Scientist: The target is a PaaI family thioesterase from Micrococcales: MSSTTSATNTGAREQVPLAAGPQPVEDWLGATVESQTRGEAILVAKAERRHLNAAGFVHGGVLFAIADCALARAAILPQAGATTWAHISFISPARLGEELVAVARATTEWGANALVDVTVRVGESVVAEFRGQARQLTQ

The starting minibinder is: GLDEADAALILEAKKSIDSDDYIGLTTTATMKIDITDDELIVNVTEKITNAAGVVIKIIKLKFRRRRQ

Structure prediction before any mutation:
Amino acid sequence: MSSTTSATNTGAREQVPLAAGPQPVEDWLGATVESQTRGEAILVAKAERRHLNAAGFVHGGVLFAIADCALARAAILPQAGATTWAHISFISPARLGEELVAVARATTEWGANALVDVTVRVGESVVAEFRGQARQLTQ
Amino acid sequence: GLDEADAALILEAKKSIDSDDYIGLTTTATMKIDITDDELIVNVTEKITNAAGVVIKIIKLKFRRRRQ
């Protein structure tokens, strides 16, 4: 028996199933996919000791990696593809124990390409802003 | 398409980005991937900017692998 059988308002349309299973880089990050739809994705990871730089903040490479994973979920997977370029700005630090939330949104698509913006946050605090170009490989 | 060695090199390039070397400064980074049948090239540029908006350091790294 399902309280979700309110069919008219199950505009909670099934979230599109995850386009692919766990990726090795997501496992490395300890990241989970909170949602994935066409052109959008949300990934979360808890900041742990292995993620920290020498100053005790989340390493810039980790922030770049989670943002790139979110881009891939939004605009590449399950297809083969790559980020062809990306830019990241580090806005504020993230600390041990904090939950990193990467929110990706494709803004422009053409052919096999998409421009994808990703914001990485801890709560309301913006940790990083990322833009990259996703390219799907057709074969 | 990307193989495991390609993915490992790209991950190495991502790990080279360091956001916190300079307290009170702004750091940005760019990664660009160029891939052909024959090679993979990843260029990383990191810029450190002071509070006045002046770029005070640029770090450039290139990661390259032949693909066969």
């Amino acid at each position: 028996m399902s309280s979700t059988t309110s069919a008219t308002n199950t505009g909670a349309r099934e979230q599109v199933p995850l386009a692919a299973g766990p990726q090795p880089v997501e496992d490395w990050l300890g990241a989970t996919v909170e949602s994935q739809t066409r052109g959008e994705a949300i990934l979360v990871a808890k900041a742990e000791r292995r993620h920290l730089n020498a100053a005790g903040f989340v390493h810039g490479g980790v922030l770049f990696a989670i943002a790139d994973c979110a881009l891939a979920r939004a605009a590449i997977l399950p297809q083969a593809g790559a980020t062809t370029w990306a830019h990241i700005s580090f806005i504020s630090p993230a600390r041990l124990g904090e939950e990193l939330v990467a929110v990706a949104r494709a803004t422009t698509e053409w052919g096999a390409n998409a421009l994808v913006d990703v914001t990485v946050r801890v709560g309301e605090s913006v940790v990083a802003e990322f833009r990259g170009q996703a390219r799907q490989l057709t074969q | 398409g990307l193989d495991e060695a390609d993915a490992a090199l790209i991950l190495e390039a991502k790990k080279s980005i360091d956001s916190d070397d300079y307290i009170g400064l702004t750091t940005t980074a760019t990664m660009k991937i160029d891939i052909t049948d024959d090679e993979l090239i990843v260029n990383v540029t990191e810029k450190i900017t002071n509070a006045a908006g002046v770029v005070i350091k640029i770090i450039k790294l290139k990661f390259r692998r032949r693909r066969q």

Colleague: All the structures and binding effects here are computed, not measured.

Scientist: I'm tempted to drop the binder variant A29S/I33L. Would I miss a better binder?

Colleague: No, drop it; predicted binding declines. In the starting design, our reference, A29 and I33 sit on the first strand and form backbone hydrogen bonds with target I88 and T84. The variant has no reliable pose, so the cause is unclear.

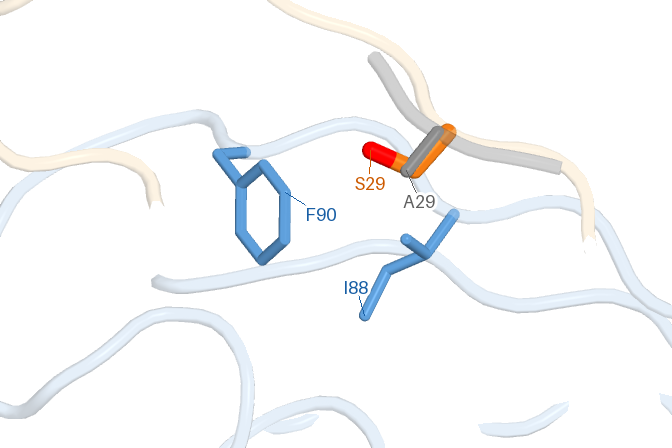
A29S near target I88 and F90, with the old side chain gray, the new one orange and target residues blue. These views use one predicted model apiece and draw its polar contacts as dashes; the text counts only contacts that most of the models share.

Scientist: Tell me plainly whether K32E helps or harms binding.

Colleague: Neither, really, in the prediction. Strand residue K32 rests against target W85, while glutamate only grazes T84 and W85. That contact seems dispensable, and the reference stays.

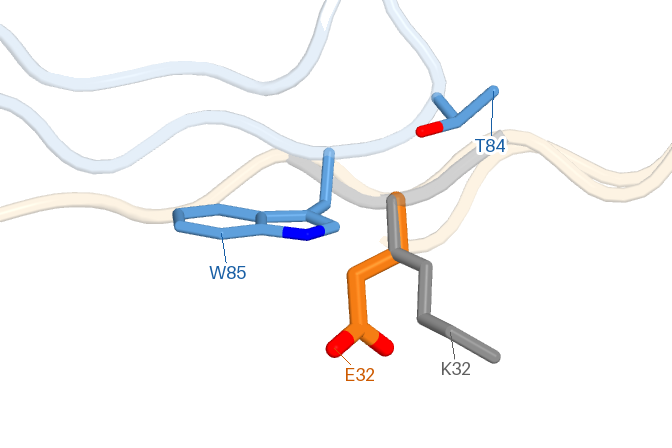
K32E beside target T84 and W85.

Scientist: Before I put K14Y/K15Q on the order sheet, does it hurt binding?

Colleague: No, predicted binding improves greatly, and this becomes the reference. On the binder's first helix, K14 touched target F64 and formed a salt bridge with D68. Tyrosine keeps both neighbours, hydrogen-bonds to D68 and adds packing against V25 and A65. Binder position 15 lies against target W28 either way. The ring probably fills this largely hydrophobic patch better, though the substitutions come together.

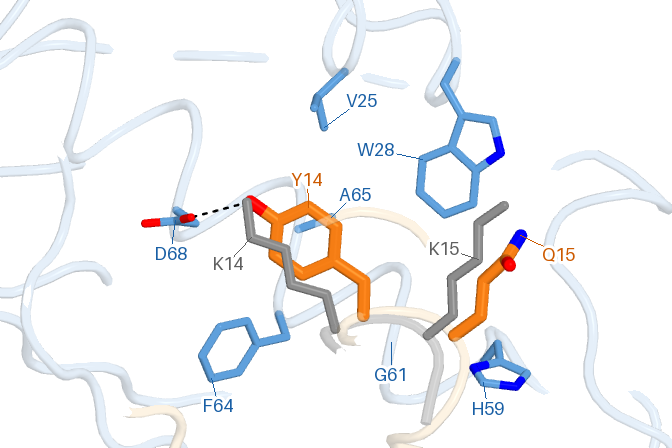
K14Y/K15Q among target V25, W28, F64, A65 and D68.

Scientist: L11D/D20E would impair recognition of the target. True?

Colleague: True, severely so in the prediction, and no dependable pose emerges. Helix residue L11 was nestled against target V25 and W28, while loop residue D20 only brushed target N53 and A55. A charge on that greasy patch is plausibly costly, but D20E may contribute.

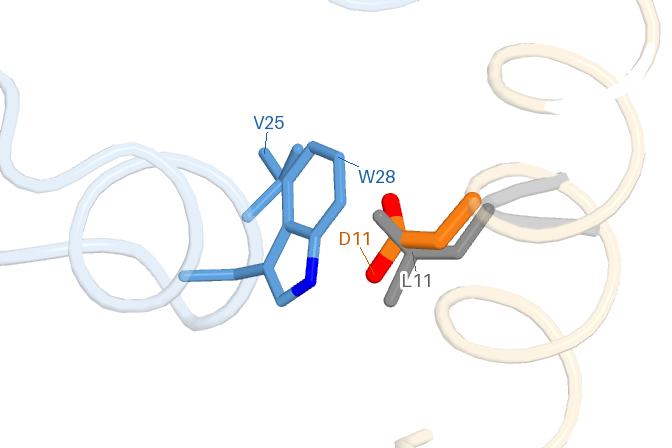
L11D beside target V25 and W28.

Scientist: Would dropping Y14A/K32F/I33A mean missing a better binder?

Colleague: No, it is expected to bind far worse. A14 touches only target G61 and F64, losing the hydrogen bond to D68, and A33 loses the backbone bond to target T84. Binder Q15 also leaves target W28. F32 lies against target T84 and W85, and binder E4 reaches target P24, but these apparently cannot compensate.

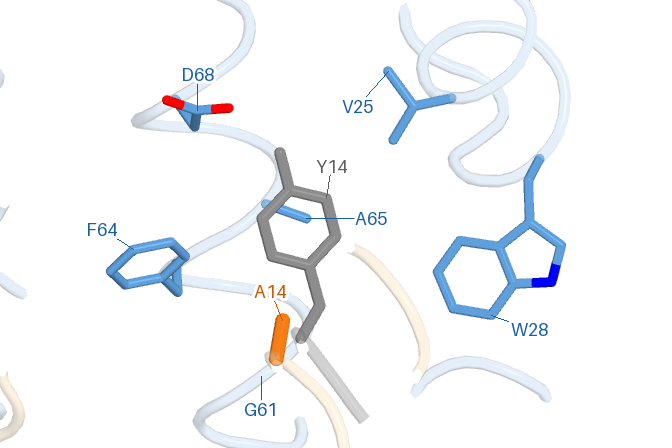
Y14A with target V25, G61, F64, A65 and D68.

Scientist: Does L11M/D18V/T27L help or harm?

Colleague: It harms predicted binding. M11 still meets target V25 and W28, and strand residue L27 keeps the backbone bond and packing with target F90. In the binder's loop, position 18 goes from skimming target N53 and H59 to skimming H59 alone. Such small changes don't explain the decline.

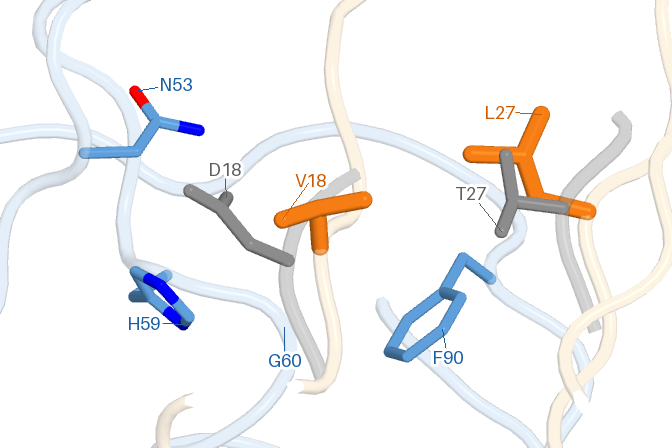
T27L and D18V with target N53, H59, G60 and F90.

Scientist: Before I order D21I, tell me: does it hurt binding?

Colleague: No, it is predicted to help, and it joins the reference. The loop aspartate had no lasting contact, whereas isoleucine settles against target F90, I91, S92 and P93. A branched hydrocarbon likely suits this mostly nonpolar stretch better than a carboxylate. Binder D18 also gains contact with target N53.

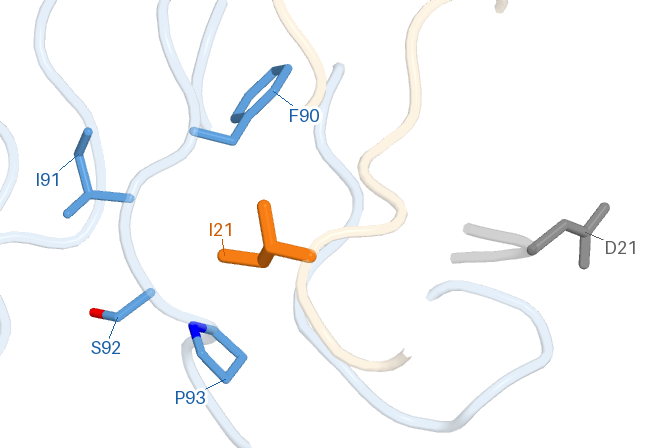
D21I near target F90, I91, S92 and P93, with the old binder laid onto the new pose.

Scientist: T27V would impair recognition. True?

Colleague: Not true; modelled recognition stays steady, and the reference is unchanged. Valine resembles threonine in shape and keeps the backbone bond and packing with target F90, so the hydroxyl seems unnecessary. Binder I21 loses touch with target F90 and P93 at no evident cost.

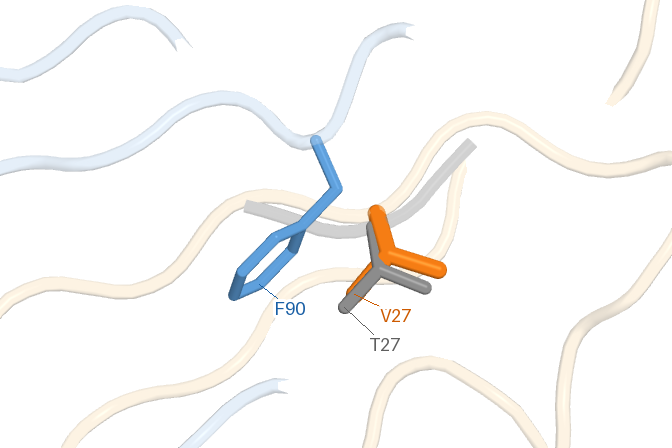
T27V beside target F90.

Scientist: I'm tempted to cut Y14S/T30I from the panel. Would I lose a better binder?

Colleague: No, cut it; computed binding falls sharply. Serine retains target G61 and F64 but doesn't reach V25, A65 or D68, and binder L11, Q15 and D18 each lose a contact. On the strand, I30 sits more snugly against target H87 than threonine did. Losing the ring probably outweighs that.

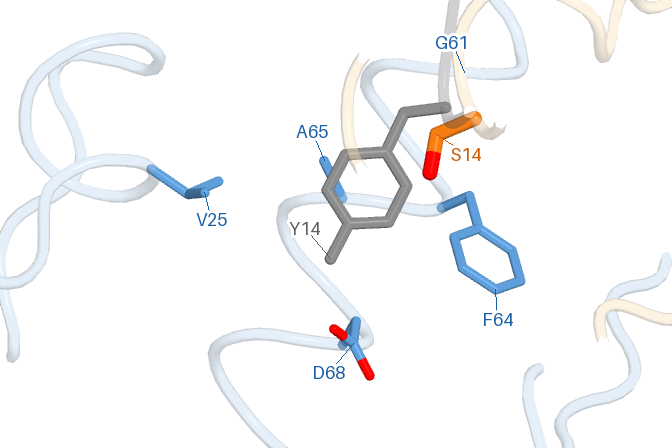
Y14S among target V25, G61, F64, A65 and D68.

Scientist: Plainly, does Y14H/I21V/A29W help or harm?

Colleague: It harms predicted binding badly, and the binder cannot be placed with confidence. Two side chains shrink, one facing target F64 and D68, the other F90 through P93, while a bulky ring arrives where the strand pairs with target I88. Any of them could be responsible.

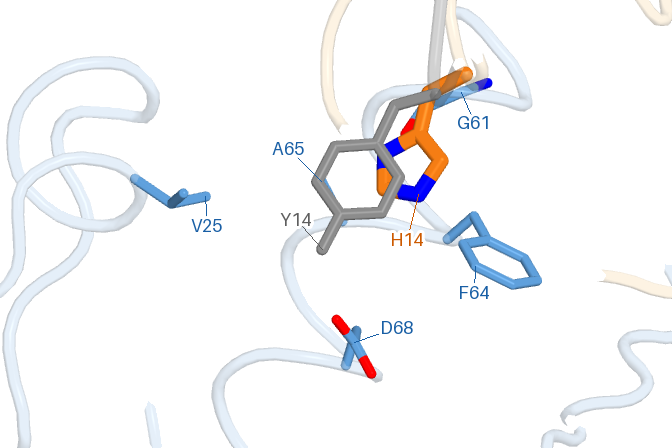
Y14H with target V25, G61, F64, A65 and D68.

Scientist: Before M31L goes on the order sheet, does it hurt binding?

Colleague: Yes, modelled binding suffers greatly. Like methionine, leucine at this strand position touches target F64 and bonds to the A86 backbone. Elsewhere, though, binder Y14, D18 and I21 lose target V25, N53 and P93, respectively. Perhaps branched leucine fits less easily than flexible methionine and shifts the binder.

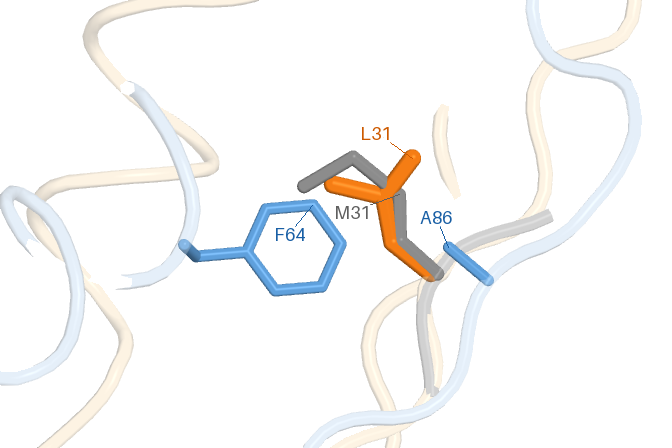
M31L beside target F64 and A86.

Scientist: I17T would impair recognition. Is that true?

Colleague: True, and the predicted loss is large. Loop residue I17 lies against target F64 and F90 while its backbone bonds to H59 and G61. Threonine keeps those bonds and adds another to G61, but gives up F90. Binder T30 gains a hydrogen bond to target H87, and binder Y14 loses target V25. Extra polar bonds apparently cannot replace hydrophobic packing here.

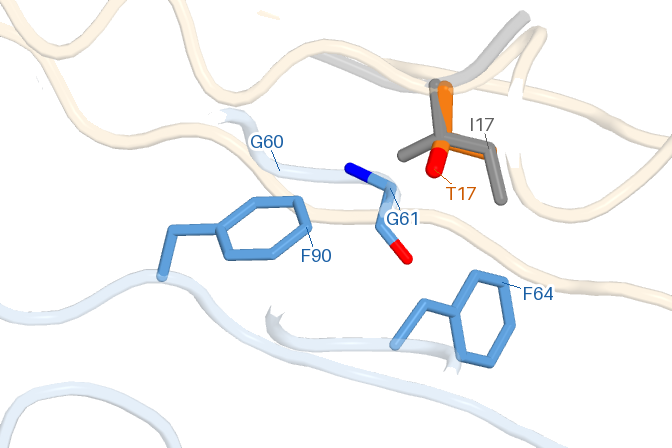
I17T among target G60, G61, F64 and F90.

Scientist: If I drop D18N, am I missing a better binder?

Colleague: No, expected binding declines. In the reference, D18 hydrogen-bonds to target N53 and the G60 backbone and leans on H59. Asparagine makes only glancing contact with N53 and H59, although binder D20 picks up a bond to N53. Since size hardly changes, the carboxylate seems to matter.

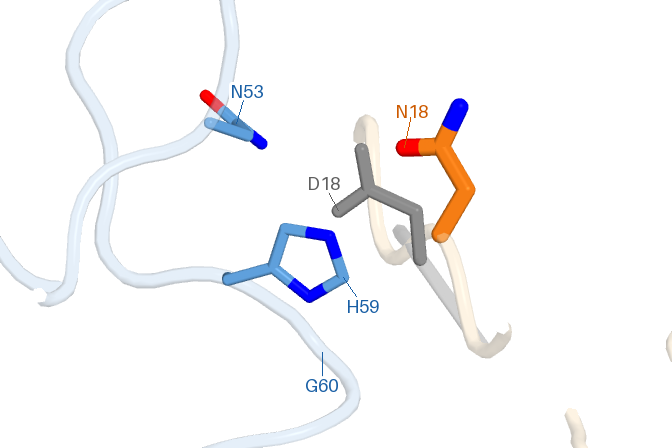
D18N near target N53, H59 and G60.

Scientist: Tell me whether Y14W helps or harms.

Colleague: It harms computed binding greatly. Tryptophan still covers target V25, F64, A65 and D68, but loses G61 and the hydrogen bond to D68. Binder L11 comes away from target V25 and W28, and binder Q15 from W28 too. The larger ring may push the helix outward, so aromaticity alone seems insufficient.

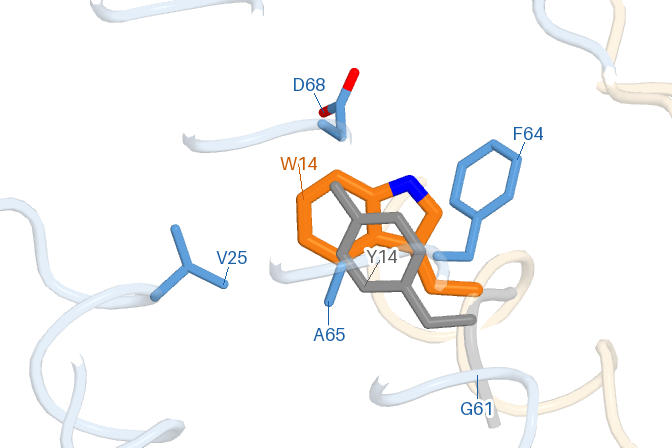
Y14W among target V25, G61, F64, A65 and D68.

Scientist: Before I order L11R/Y14M, does it hurt binding?

Colleague: Yes, predicted binding suffers heavily. R11 keeps target W28 but loses V25. M14 touches target G61, F64 and A65, but neither V25 nor D68. Binder Q15 gains a backbone bond to target H59, while binder I33 slips off target T83. Uncovering V25 and losing tyrosine's hydroxyl could both contribute.

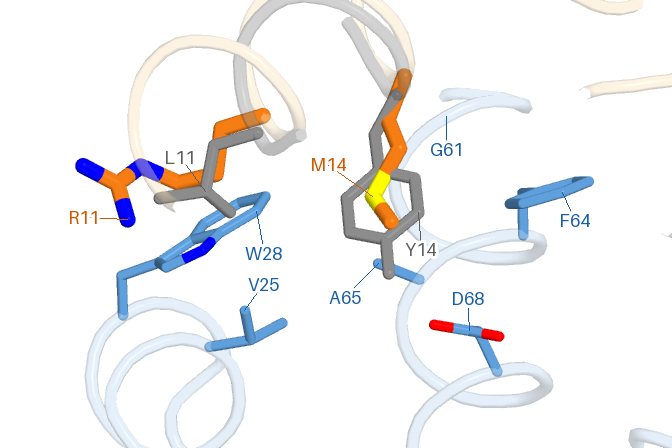
L11R/Y14M with target V25, W28, F64, A65 and D68.

Scientist: A7R/A8E/K32E would impair recognition. True?

Colleague: Not true; recognition is predicted to improve, and all three enter the reference. On the helix, R7 lies against target P24, which alanine scarcely reached. Position 8 has no stable target contact either way, and position 32 still only grazes target T84 and W85. K32E alone was neutral earlier, so arginine's reach is a plausible explanation, though no variant isolates it.

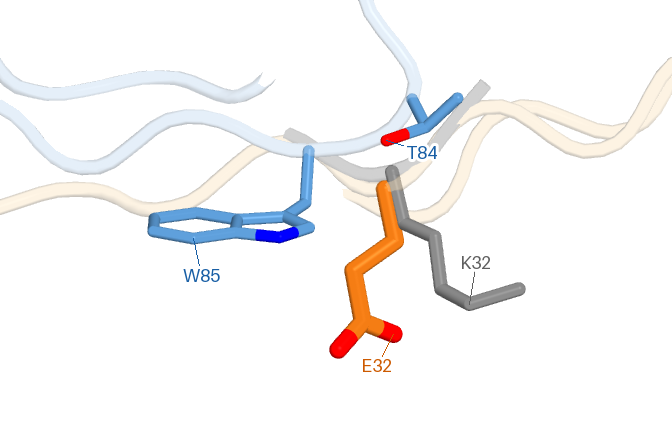
K32E near target T84 and W85.

Scientist: I'm tempted to skip T27V on this reference. Would I miss a better binder?

Colleague: No, it is expected to bind about the same, so T27 stays. Both residues pair with the backbone of target F90 and rest against it. Binder D20 gains a hydrogen bond to target N53, without clear benefit.

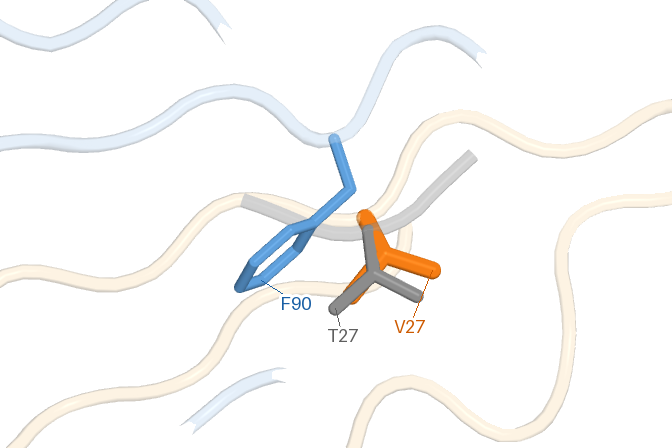
T27V next to target F90.

Scientist: Plainly, does D18T help or harm?

Colleague: It harms modelled binding. Threonine stays against target H59 but loses aspartate's hydrogen bond to N53, and binder L11 loses target V25. As with asparagine, a neutral polar group seems a poor substitute for the carboxylate.

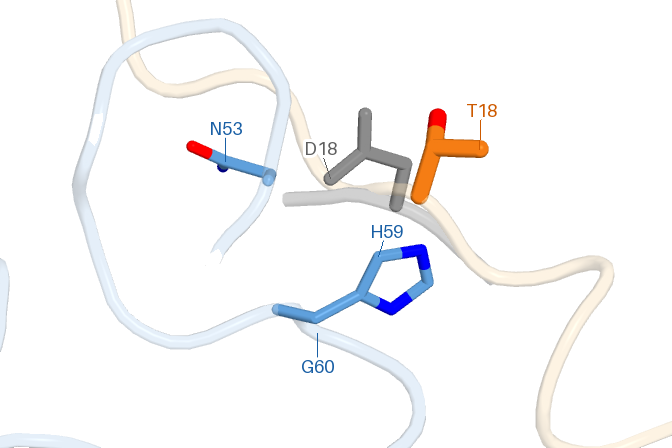
D18T near target N53, H59 and G60.

Scientist: Before I add I17H/A29Q to the order, does it hurt binding?

Colleague: Yes, predicted binding drops steeply, with no trustworthy pose. Histidine puts a polar ring where isoleucine met target F64 and F90, and glutamine may crowd the strand's pairing with target I88. Their effects can't be separated.

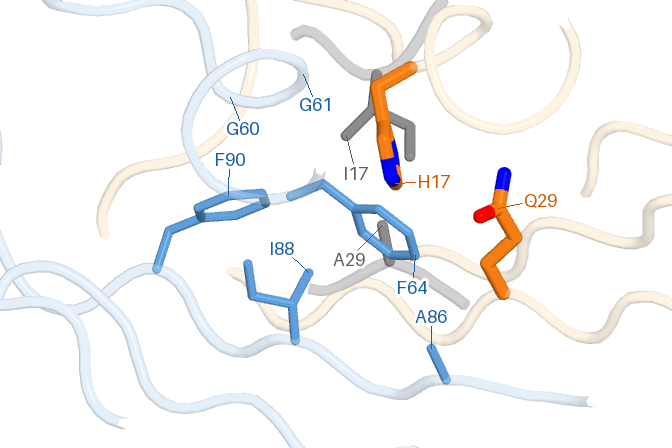
I17H/A29Q with target G61, F64, A86, I88 and F90.

Scientist: Which design is best overall?

Colleague: The one carrying A7R/A8E/K14Y/K15Q/D21I/K32E. It has a confidently modelled interface and is predicted to bind far better than the start: GLDEADRELILEAYQSIDSDIYIGLTTTATMEIDITDDELIVNVTEKITNAAGVVIKIIKLKFRRRRQ

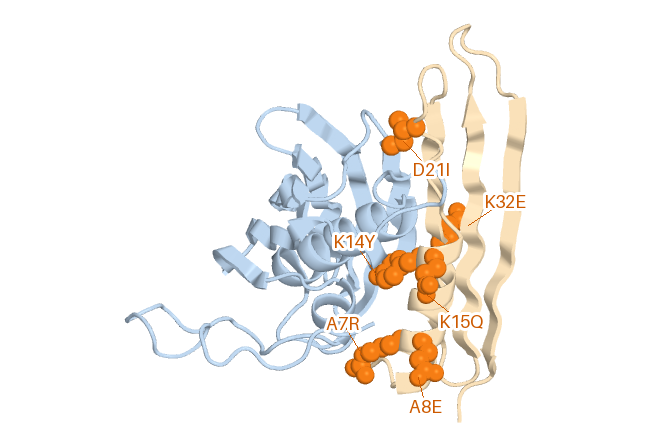
The final complex, with the target pale blue, the binder pale orange and side chains that differ from the start as orange spheres.

Scientist: So what does this target want from a binder?

Colleague: On the binder's helix, the predictions favor tyrosine at 14, covering target V25, F64 and A65 while hydrogen-bonding to D68. Beside it, leucine at 11 meets target V25 and W28, glutamine at 15 meets W28, and arginine at 7 reaches P24, though their individual contributions are less certain.

In the loop, they favor hydrophobic isoleucines at 17, against target F64 and F90, and at 21, against F90 and S92, plus aspartate at 18 for target N53. The binder's strand pairs through its backbone at 27, 29, 31 and 33 with target F90, I88, A86 and T84, and methionine is preferred to leucine at 31. Position 27 tolerates valine, and 32 takes either charge.

The predictions argue against replacing binder Y14, even with tryptophan, making 17 polar or neutralizing D18. Charge at 11 and larger residues at 29 also look risky, though those appear only alongside other substitutions.